# Supplementary Note: Interface Chemistry of a Helical Minibinder on the Immunity Protein Imm1

## The acidic spot and its nonpolar surroundings

The most distinctive residue of this site is an aspartate on a target helix otherwise lined with small, mostly nonpolar side chains. A binder here has to answer a negative charge and cover a greasy surface at once. The target is the immunity protein Imm1 from Nocardiaceae, and the binder is a 69-residue helical minibinder. Every structure and every outcome below is computed; nothing has been measured.

Target sequence: MPLTREHTERYADALVAMATATQRPANIVNLGGTYAIRVEFELGRYLLATNAGGDLATTADGGPGTWTVKFFGSADVLLASADREWLVDAFDAVVGELRASKWWREDGTTYGEFAPSTC

Starting binder sequence: SEEEEFERFRRRFRRYSSPRFREKMRRFARYLLRRYMGEEVEEELEEMDEDELYRILFYYGRRFFRRNQ

The two are predicted to dock like this:
């Protein structure tokens, strides 16, 4: 059984929260043996969320814990990172950091699609 | 119980509500309702309170990710 599917089931609530918070598709991805929640943004930017030191725990279900959200630029350059007990709080902290450094702008987002990209 | 699961679900989002986040919830709830119930719930969405929006996300959002095959 692919662990990606198991994590998708396990973290479904966290995926709903991230899709809501980011207004974009959220997915479980395999990063060479570790797993994360990934959300893609324009211009090749993306975020990764983990709760087990760069991985997703198999013993958690997306609830409060030790969430890390990292936001990357187009060349995989880390632009912001935050650690919080709550997933969306960590995301909010990252956005605050990006706004302070002028890396975050209000997106001209078109929110009619929440399904993962097929590309 | 389902109500305990719902309360845990709510706590995955954030600690405090805000009007801006409620608008985000409404937009995703709209997508989910269109997908699972068809169109034409726009007027009802504008009048839904936060609890109603969380219930839509709880029921259809979890279904969307757990059964998106």
């Amino acid at each position: 059984m692919p662990l990606t599917r198991e994590h998708t089931e396990r973290y479904a609530d966290a995926l709903v929260a991230m899709a809501t918070a980011t207004q974009r598709p959220a997915n479980i991805v395999n990063l060479g043996g570790t797993y994360a929640i990934r959300v893609e943004f324009e211009l090749g930017r993306y975020l990764l969320a983990t709760n087990a030191g760069g991985d997703l725990a198999t013993t958690a279900d997306g609830g409060p814990g030790t969430w890390t959200v990292k936001f990357f630029g187009s060349a995989d350059v880390l632009l912001a990172s935050a650690d919080r007990e709550w997933l969306v709080d960590a995301f909010d902290a990252v956005v605050g950091e990006l706004r302070a450094s002028k890396w975050w702008r209000e997106d001209g987002t078109t929110y009619g699609e929440f399904a993962p990209s097929t590309c | 119980s389902e109500e305990e699961e719902f309360e845990r679900f709510r706590r995955r989002f954030r600690r405090y509500s805000s009007p801006r986040f409620r608008e985000k919830m409404r937009r995703f709830a709209r997508y989910l309702l269109r997908r699972y119930m068809g169109e034409e719930v726009e007027e009802e969405l504008e009048e839904m309170d936060e609890d109603e929006l969380y219930r839509i996300l709880f029921y259809y959002g979890r279904r969307f990710f757990r059964r998106n095959q």

The aspartate is D13 of the target. In the starting design, binder residues R12 and R62 both form salt bridges with it, and R12 also reaches D61 in a target loop. Beside this charged patch, binder residues F9, F13, F28 and F65 cover target residues V16, A17, A19 and T20. Binder helix 2 continues towards A21, Q23 and F114 of the target.

Each candidate is compared with the reference, the best design so far. The starting design is the first reference, and a candidate replaces it only if its predicted affinity is higher.

## From F114 to the small-residue helix

The first candidate carries Y31F. Y31 sits on binder helix 2 and packs against target F114. Predicted affinity is about the same, and the reference stays. F31 now leans on target Y111 instead, joined there by binder F28. The mutation removes a hydroxyl but keeps the ring, which suggests that the hydroxyl contributes little.

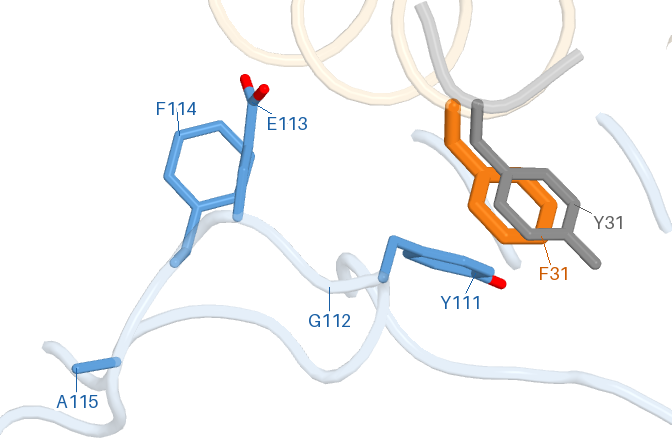
Close-up of Y31F, with the old side chain in gray, the new one in orange and target residues Y111, G112, E113, F114 and A115 in blue. Each close-up shows one of several predicted models, with close polar atoms joined by dashes; only those that persist from model to model count as bonds in the text.

The next candidate carries F9L. F9, on binder helix 1, covers target D13 and V16. Predicted affinity is far lower, so the mutation is dropped. The model no longer places residue 9 reliably against the target. Leucine is nonpolar too, but it lacks the flat aromatic ring, and that loss is a plausible reason.

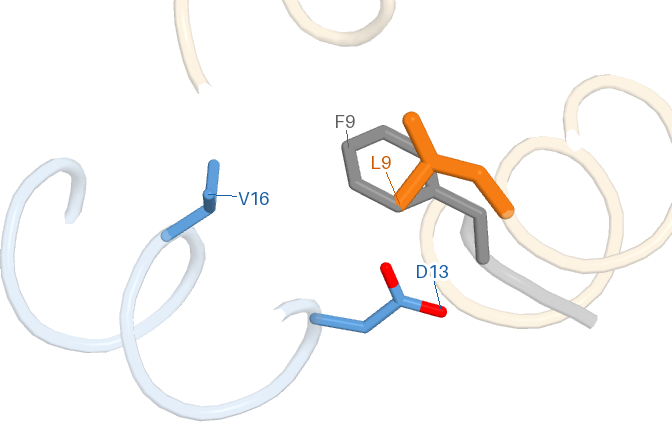
Close-up of F9L beside target residues D13 and V16.

L57F follows, on binder helix 4, where L57 makes only light contact with target V16 and T20. Predicted affinity drops by a large margin, and the reference is unchanged. F57 has no dependable placement at the interface. The larger ring may simply be too big for this spot.

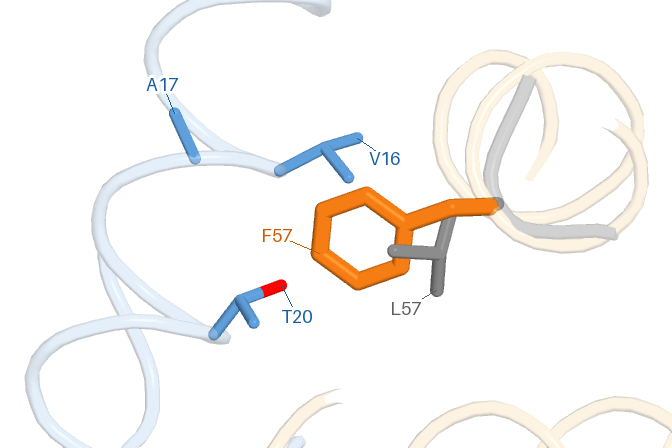
Close-up of L57F, laid onto the earlier design's pose, near target residues V16, A17 and T20.

The M25F candidate alters a helix 2 residue that packs on target T20. Its predicted affinity is far lower than the reference's, which is kept. F25 only grazes T20. Elsewhere, binder R15 gains a salt bridge with target D89 and Y16 reaches W86 and V88, while R12 loses its packing on D13 and G62. The bulkier ring probably suits the space beside T20 poorly.

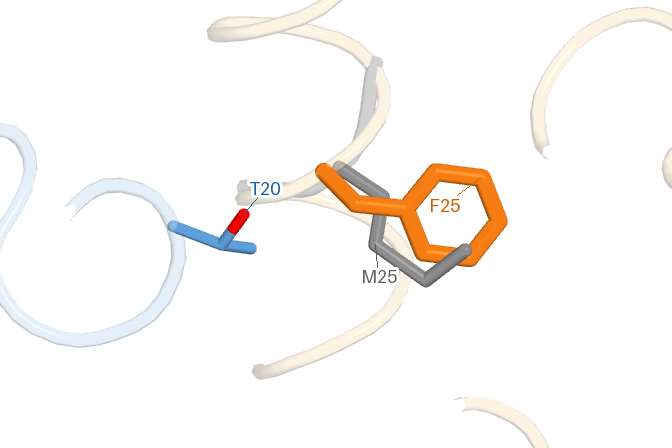
Close-up of M25F beside target residue T20.

Q69W changes the binder's last residue, which rests on target R5. Predicted affinity is essentially level with the reference, which stands. W69 keeps the R5 contact and adds T8. The larger side chain gains surface, but at this outer position the extra contact seems to count for little.

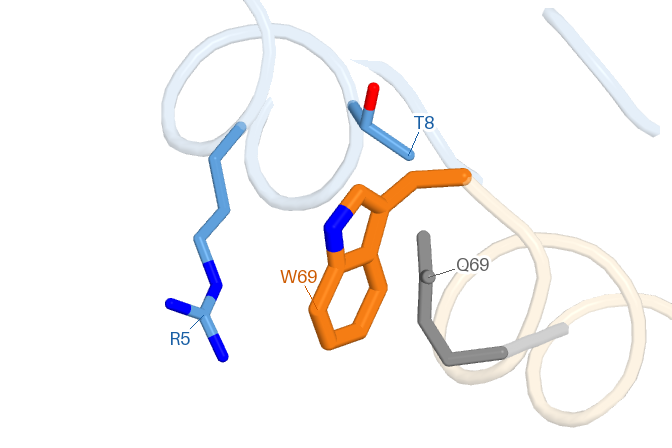
Close-up of Q69W, with the old binder laid onto the new pose, near target residues R5 and T8.

## The middle of binder helix 2

Position 31 returns with Y31R, again replacing the tyrosine that packs on target F114. Predicted affinity falls sharply, and the reference holds. R31 still touches F114, but binder R12 loses its packing on G63 and R27 its packing on Y111. Swapping an aromatic ring for a positive charge beside an aromatic target residue is the likely cost, since Y31F keeps the ring and holds level.

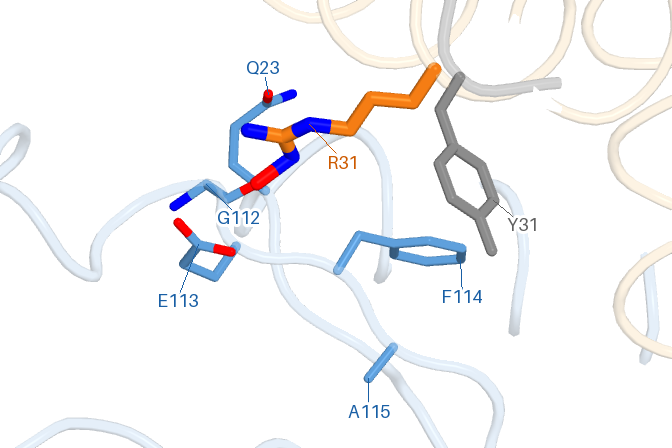
Close-up of Y31R near target residues Q23, G112, E113, F114 and A115.

L57N revisits the leucine that lightly meets target V16 and T20. Predicted affinity is much lower than the reference's, and the mutation is not kept. N57 cannot be placed with confidence. Asparagine is polar where leucine is greasy, which probably counts against it near V16.

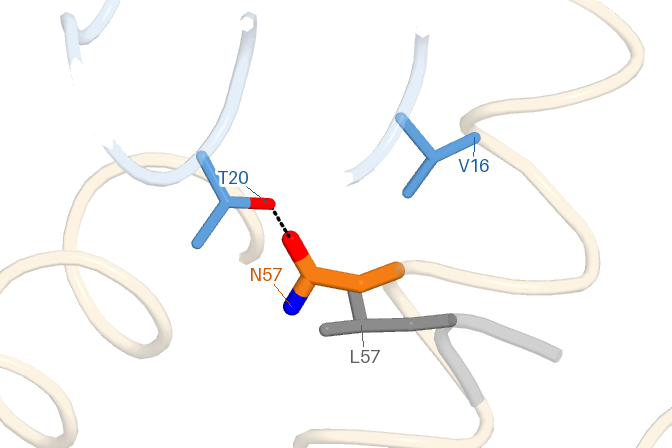
Close-up of L57N near target residues V16 and T20.

M25L swaps the methionine on target T20 for another nonpolar residue of similar size. Predicted affinity nevertheless decreases greatly, and the reference remains. The position of L25 against the target is uncertain. Neither size nor polarity differs enough to account for so large a drop, and the contacts do not explain it.

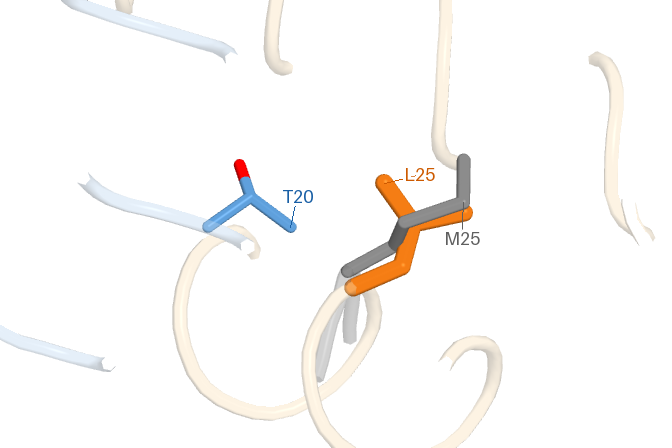
Close-up of M25L beside target residue T20.

F9Y keeps an aromatic ring at the position covering target D13 and V16, and adds a hydroxyl. Far lower predicted affinity is the result, so F9 stays in the reference. Y9 gets no trustworthy placement. With F9L faring equally badly, the spot appears to want a ring without an added polar group.

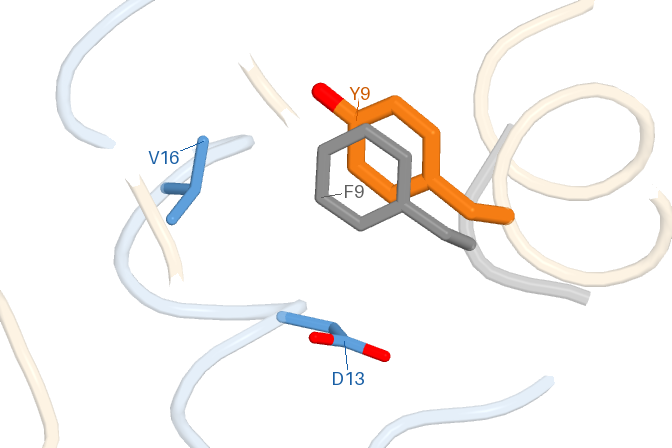
Close-up of F9Y, laid onto the earlier design's pose, beside target residues D13 and V16.

F28K replaces a phenylalanine that packs on target V16, A19, T20 and F114, one of the broadest contacts in the design. The candidate's predicted affinity is far below the reference's, and the mutation goes no further. K28 has no reliable pose. A charged lysine is a poor substitute for a ring among mostly nonpolar neighbors, which is the probable reason.

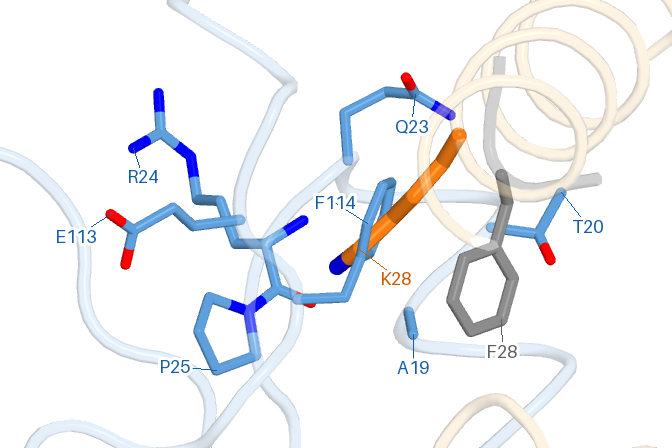
Close-up of F28K, laid onto the earlier design's pose, near target residues A19, T20, Q23, R24, P25, E113 and F114.

K24W alters a lysine that packs on target A21 and Q23. Its side chain hydrogen-bonds to the backbone of A21, and its own backbone hydrogen-bonds to Q23. Predicted affinity declines severely, leaving the reference in place. The model gives W24 no settled position. Tryptophan is much bulkier and lacks lysine's positive charge, and either difference could be responsible.

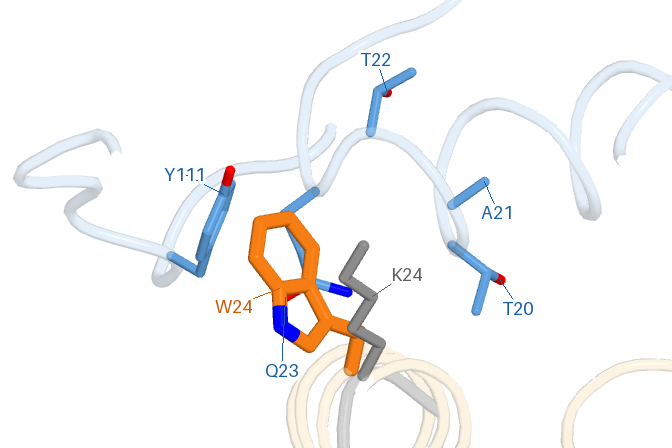
Close-up of K24W, laid onto the earlier design's pose, near target residues T20, A21, T22, Q23 and Y111.

## The charged end of helix 4 and the R12 patch

R67E reverses a charge on binder helix 4, at a residue with no steady contact to the target. Predicted affinity increases, and this candidate becomes the new reference. E67 does not touch the target either. Elsewhere, binder R15 gains a salt bridge with target D89, while Y16 packs on W86 and hydrogen-bonds to the backbone of L87. In exchange, R12 loses its packing on D13 and its hydrogen bond to the backbone of D61, and F13 leaves T20. The mutation may ease repulsion among the neighboring arginines of helix 4, but the contacts do not show this directly.

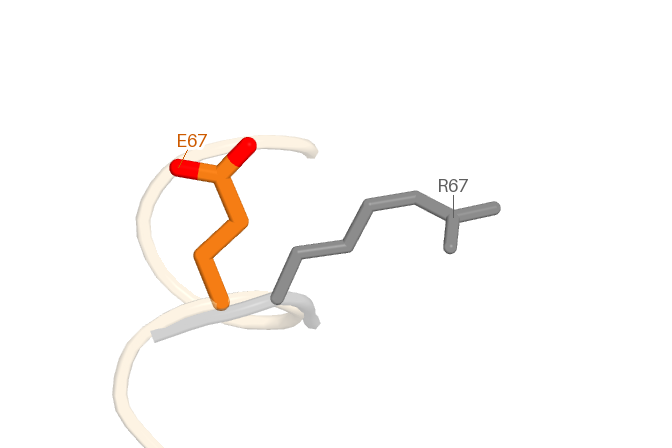
Close-up of R67E, with the old binder laid onto the new pose and no target residue near enough to be drawn.

R62M acts on the new reference, in which R62 packs on target A12. Predicted affinity is far lower, and the arginine is retained. M62 still packs on A12, and R12 regains D13, but Y16 loses both W86 and its hydrogen bond to L87. One likely factor is the loss of a positive charge close to acidic D13.

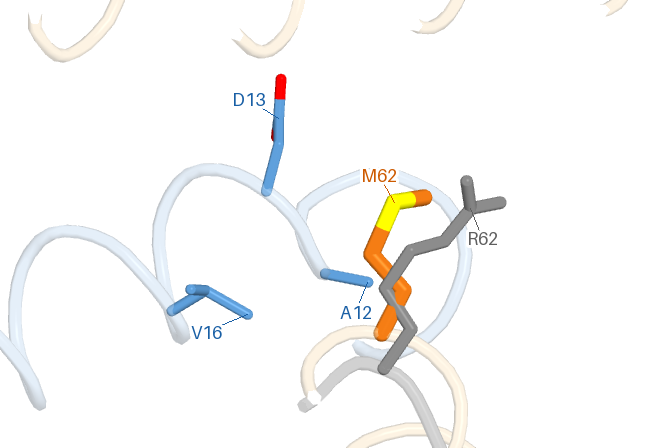
Close-up of R62M near target residues A12, D13 and V16.

R12A removes the long side chain that forms salt bridges with target D13 and D61 and packs on G62 and G63. Predicted affinity falls steeply, and the reference is kept. A12 packs on D13, V16 and A17, but the whole pose shifts: R15 now pairs with D61 instead of D89, and Y16 moves from W86 to A14 and W67. Because so much moves at once, the drop cannot be pinned on the lost salt bridges alone.

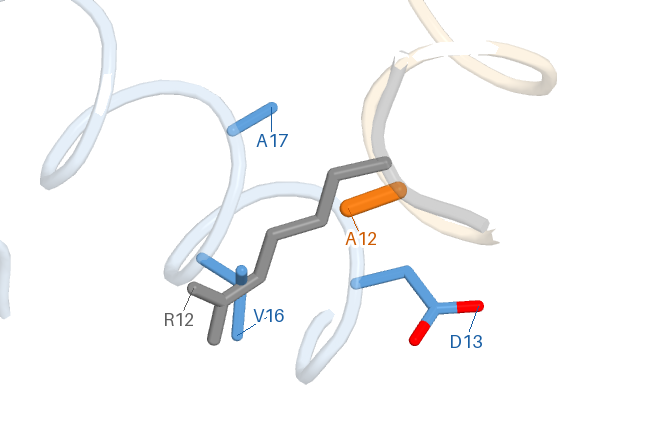
Close-up of R12A, with the old binder laid onto the new pose, near target residues D13, V16 and A17.

R12N tests a shorter, polar, uncharged residue in the same place, again giving up the salt bridges with D13 and D61. Predicted affinity is lower, though not drastically, and R12 stays. N12 packs on target W86, and binder R27 loses Q23. Asparagine cannot replace arginine's charge, but the contacts do not say why it costs less than alanine.

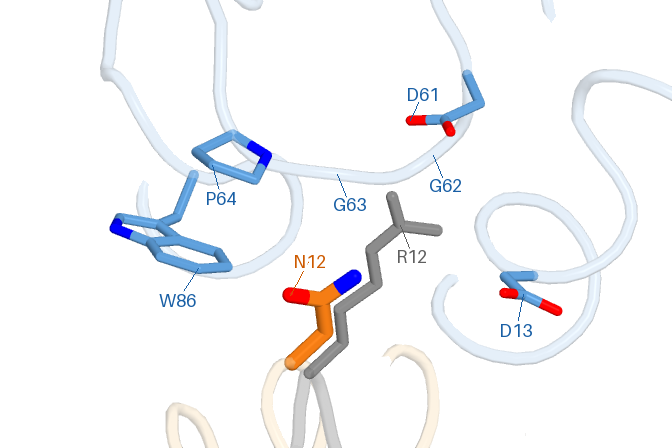
Close-up of R12N near target residues D13, D61, G62, G63, P64 and W86.

## Nonpolar packing and the edge of helix 2

F21V trims a helix 2 phenylalanine that packs on target T20, A21 and V88. Predicted affinity is much reduced, so the reference does not change. V21 barely meets T20. R12 and F13 recover contacts with D13 and T20 respectively, yet Y16 loses its hydrogen bonds to the backbone of L87 and V88. Valine is probably too small to cover the surface that the ring covers.

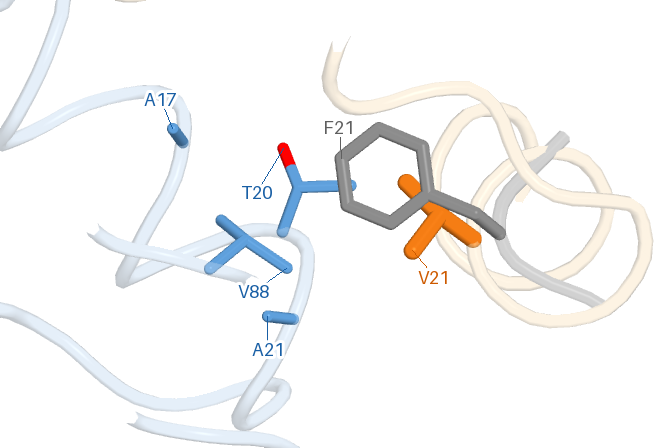
Close-up of F21V near target residues A17, T20, A21 and V88.

F65L changes a helix 4 phenylalanine that packs on target L15, V16, A19 and A26. Predicted affinity is higher, and the candidate becomes the reference, now carrying R67E/F65L. L65 keeps all four contacts and adds P25, which binder F64 also reaches. A smaller nonpolar side chain may fit better among these mostly small neighbors.

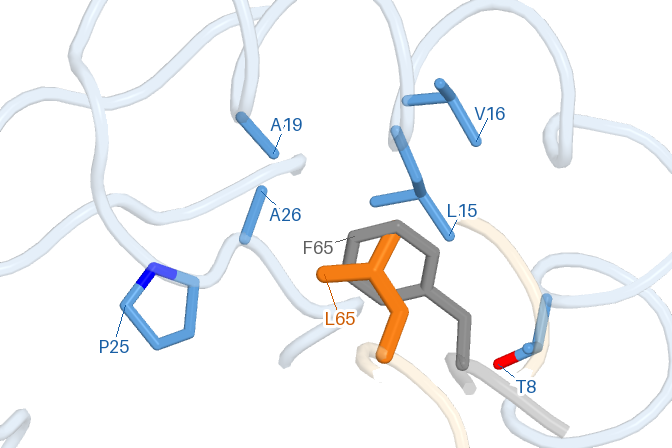
Close-up of F65L near target residues T8, L15, V16, A19, P25 and A26.

R12T returns to the arginine that pairs with target D13 and D61 and packs on G62 and G63. Against the updated reference, predicted affinity is about the same, and R12 is retained. T12 only brushes G62 and W86. The charge therefore seems dispensable in this background, and the contacts do not show what makes up for it.

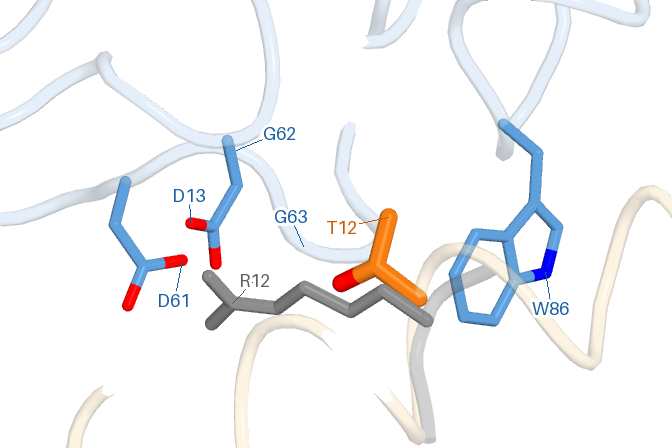
Close-up of R12T near target residues D13, D61, G62, G63 and W86.

K24R exchanges one positive side chain for another where K24 packs on target T20 and A21 and hydrogen-bonds to the backbone of A21. Predicted affinity is nearly unchanged, and the reference keeps its lysine. R24 preserves these contacts, packs on Q23 and adds a salt bridge with E106. Retaining the positive charge probably keeps the position working, though the added salt bridge brings no clear gain.

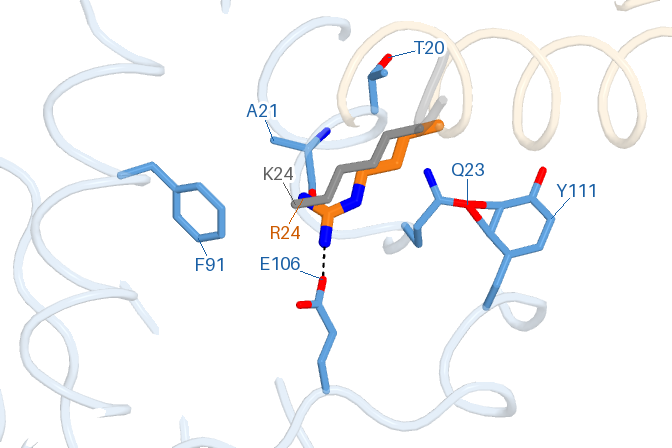
Close-up of K24R near target residues T20, A21, Q23, F91, E106 and Y111.

The best design overall is therefore the starting binder with R67E/F65L, and its predicted affinity is far higher than the start's.

Final binder sequence: SEEEEFERFRRRFRRYSSPRFREKMRRFARYLLRRYMGEEVEEELEEMDEDELYRILFYYGRRFLRENQ

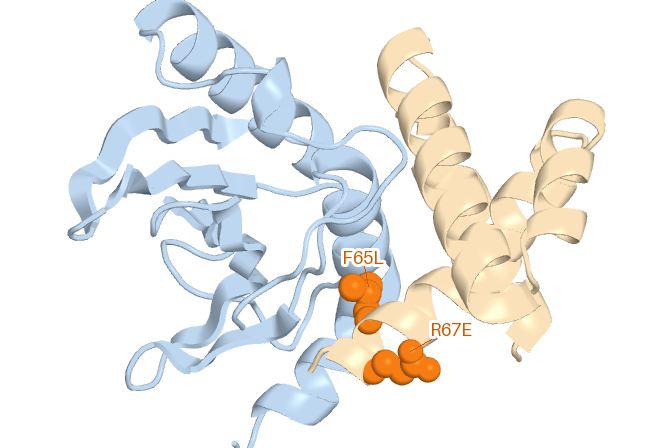
The whole final complex, with the target in pale blue, the binder in pale orange and the side chains that differ from the start as orange spheres.

## What this target wants from a binder

The predictions favor a nonpolar core facing target V16, A19, T20 and F114. Binder positions 9, 21 and 28 carry much of it as phenylalanines, and no replacement tried at any of them holds up. Position 31 accepts tyrosine or phenylalanine but not arginine. Position 65 prefers leucine to phenylalanine, so bigger is not always better. Leucine at 57 and methionine at 25 are also best left alone, although the methionine's advantage over leucine remains unexplained.

Around that core, the predictions favor positive charge at position 24, as lysine or arginine, beside the backbone of A21. They also favor arginine at 62, near D13, over the one alternative tried. Position 12 is less settled: arginine reaches D13 and D61, alanine and asparagine do worse, yet threonine matches it in the later background. Position 69 tolerates change, and glutamate at 67 helps without touching the target.

What to avoid, on these predictions, is a charged or polar group in the nonpolar core, a bulky ring at 25 or 57, and a trimmed side chain at 21.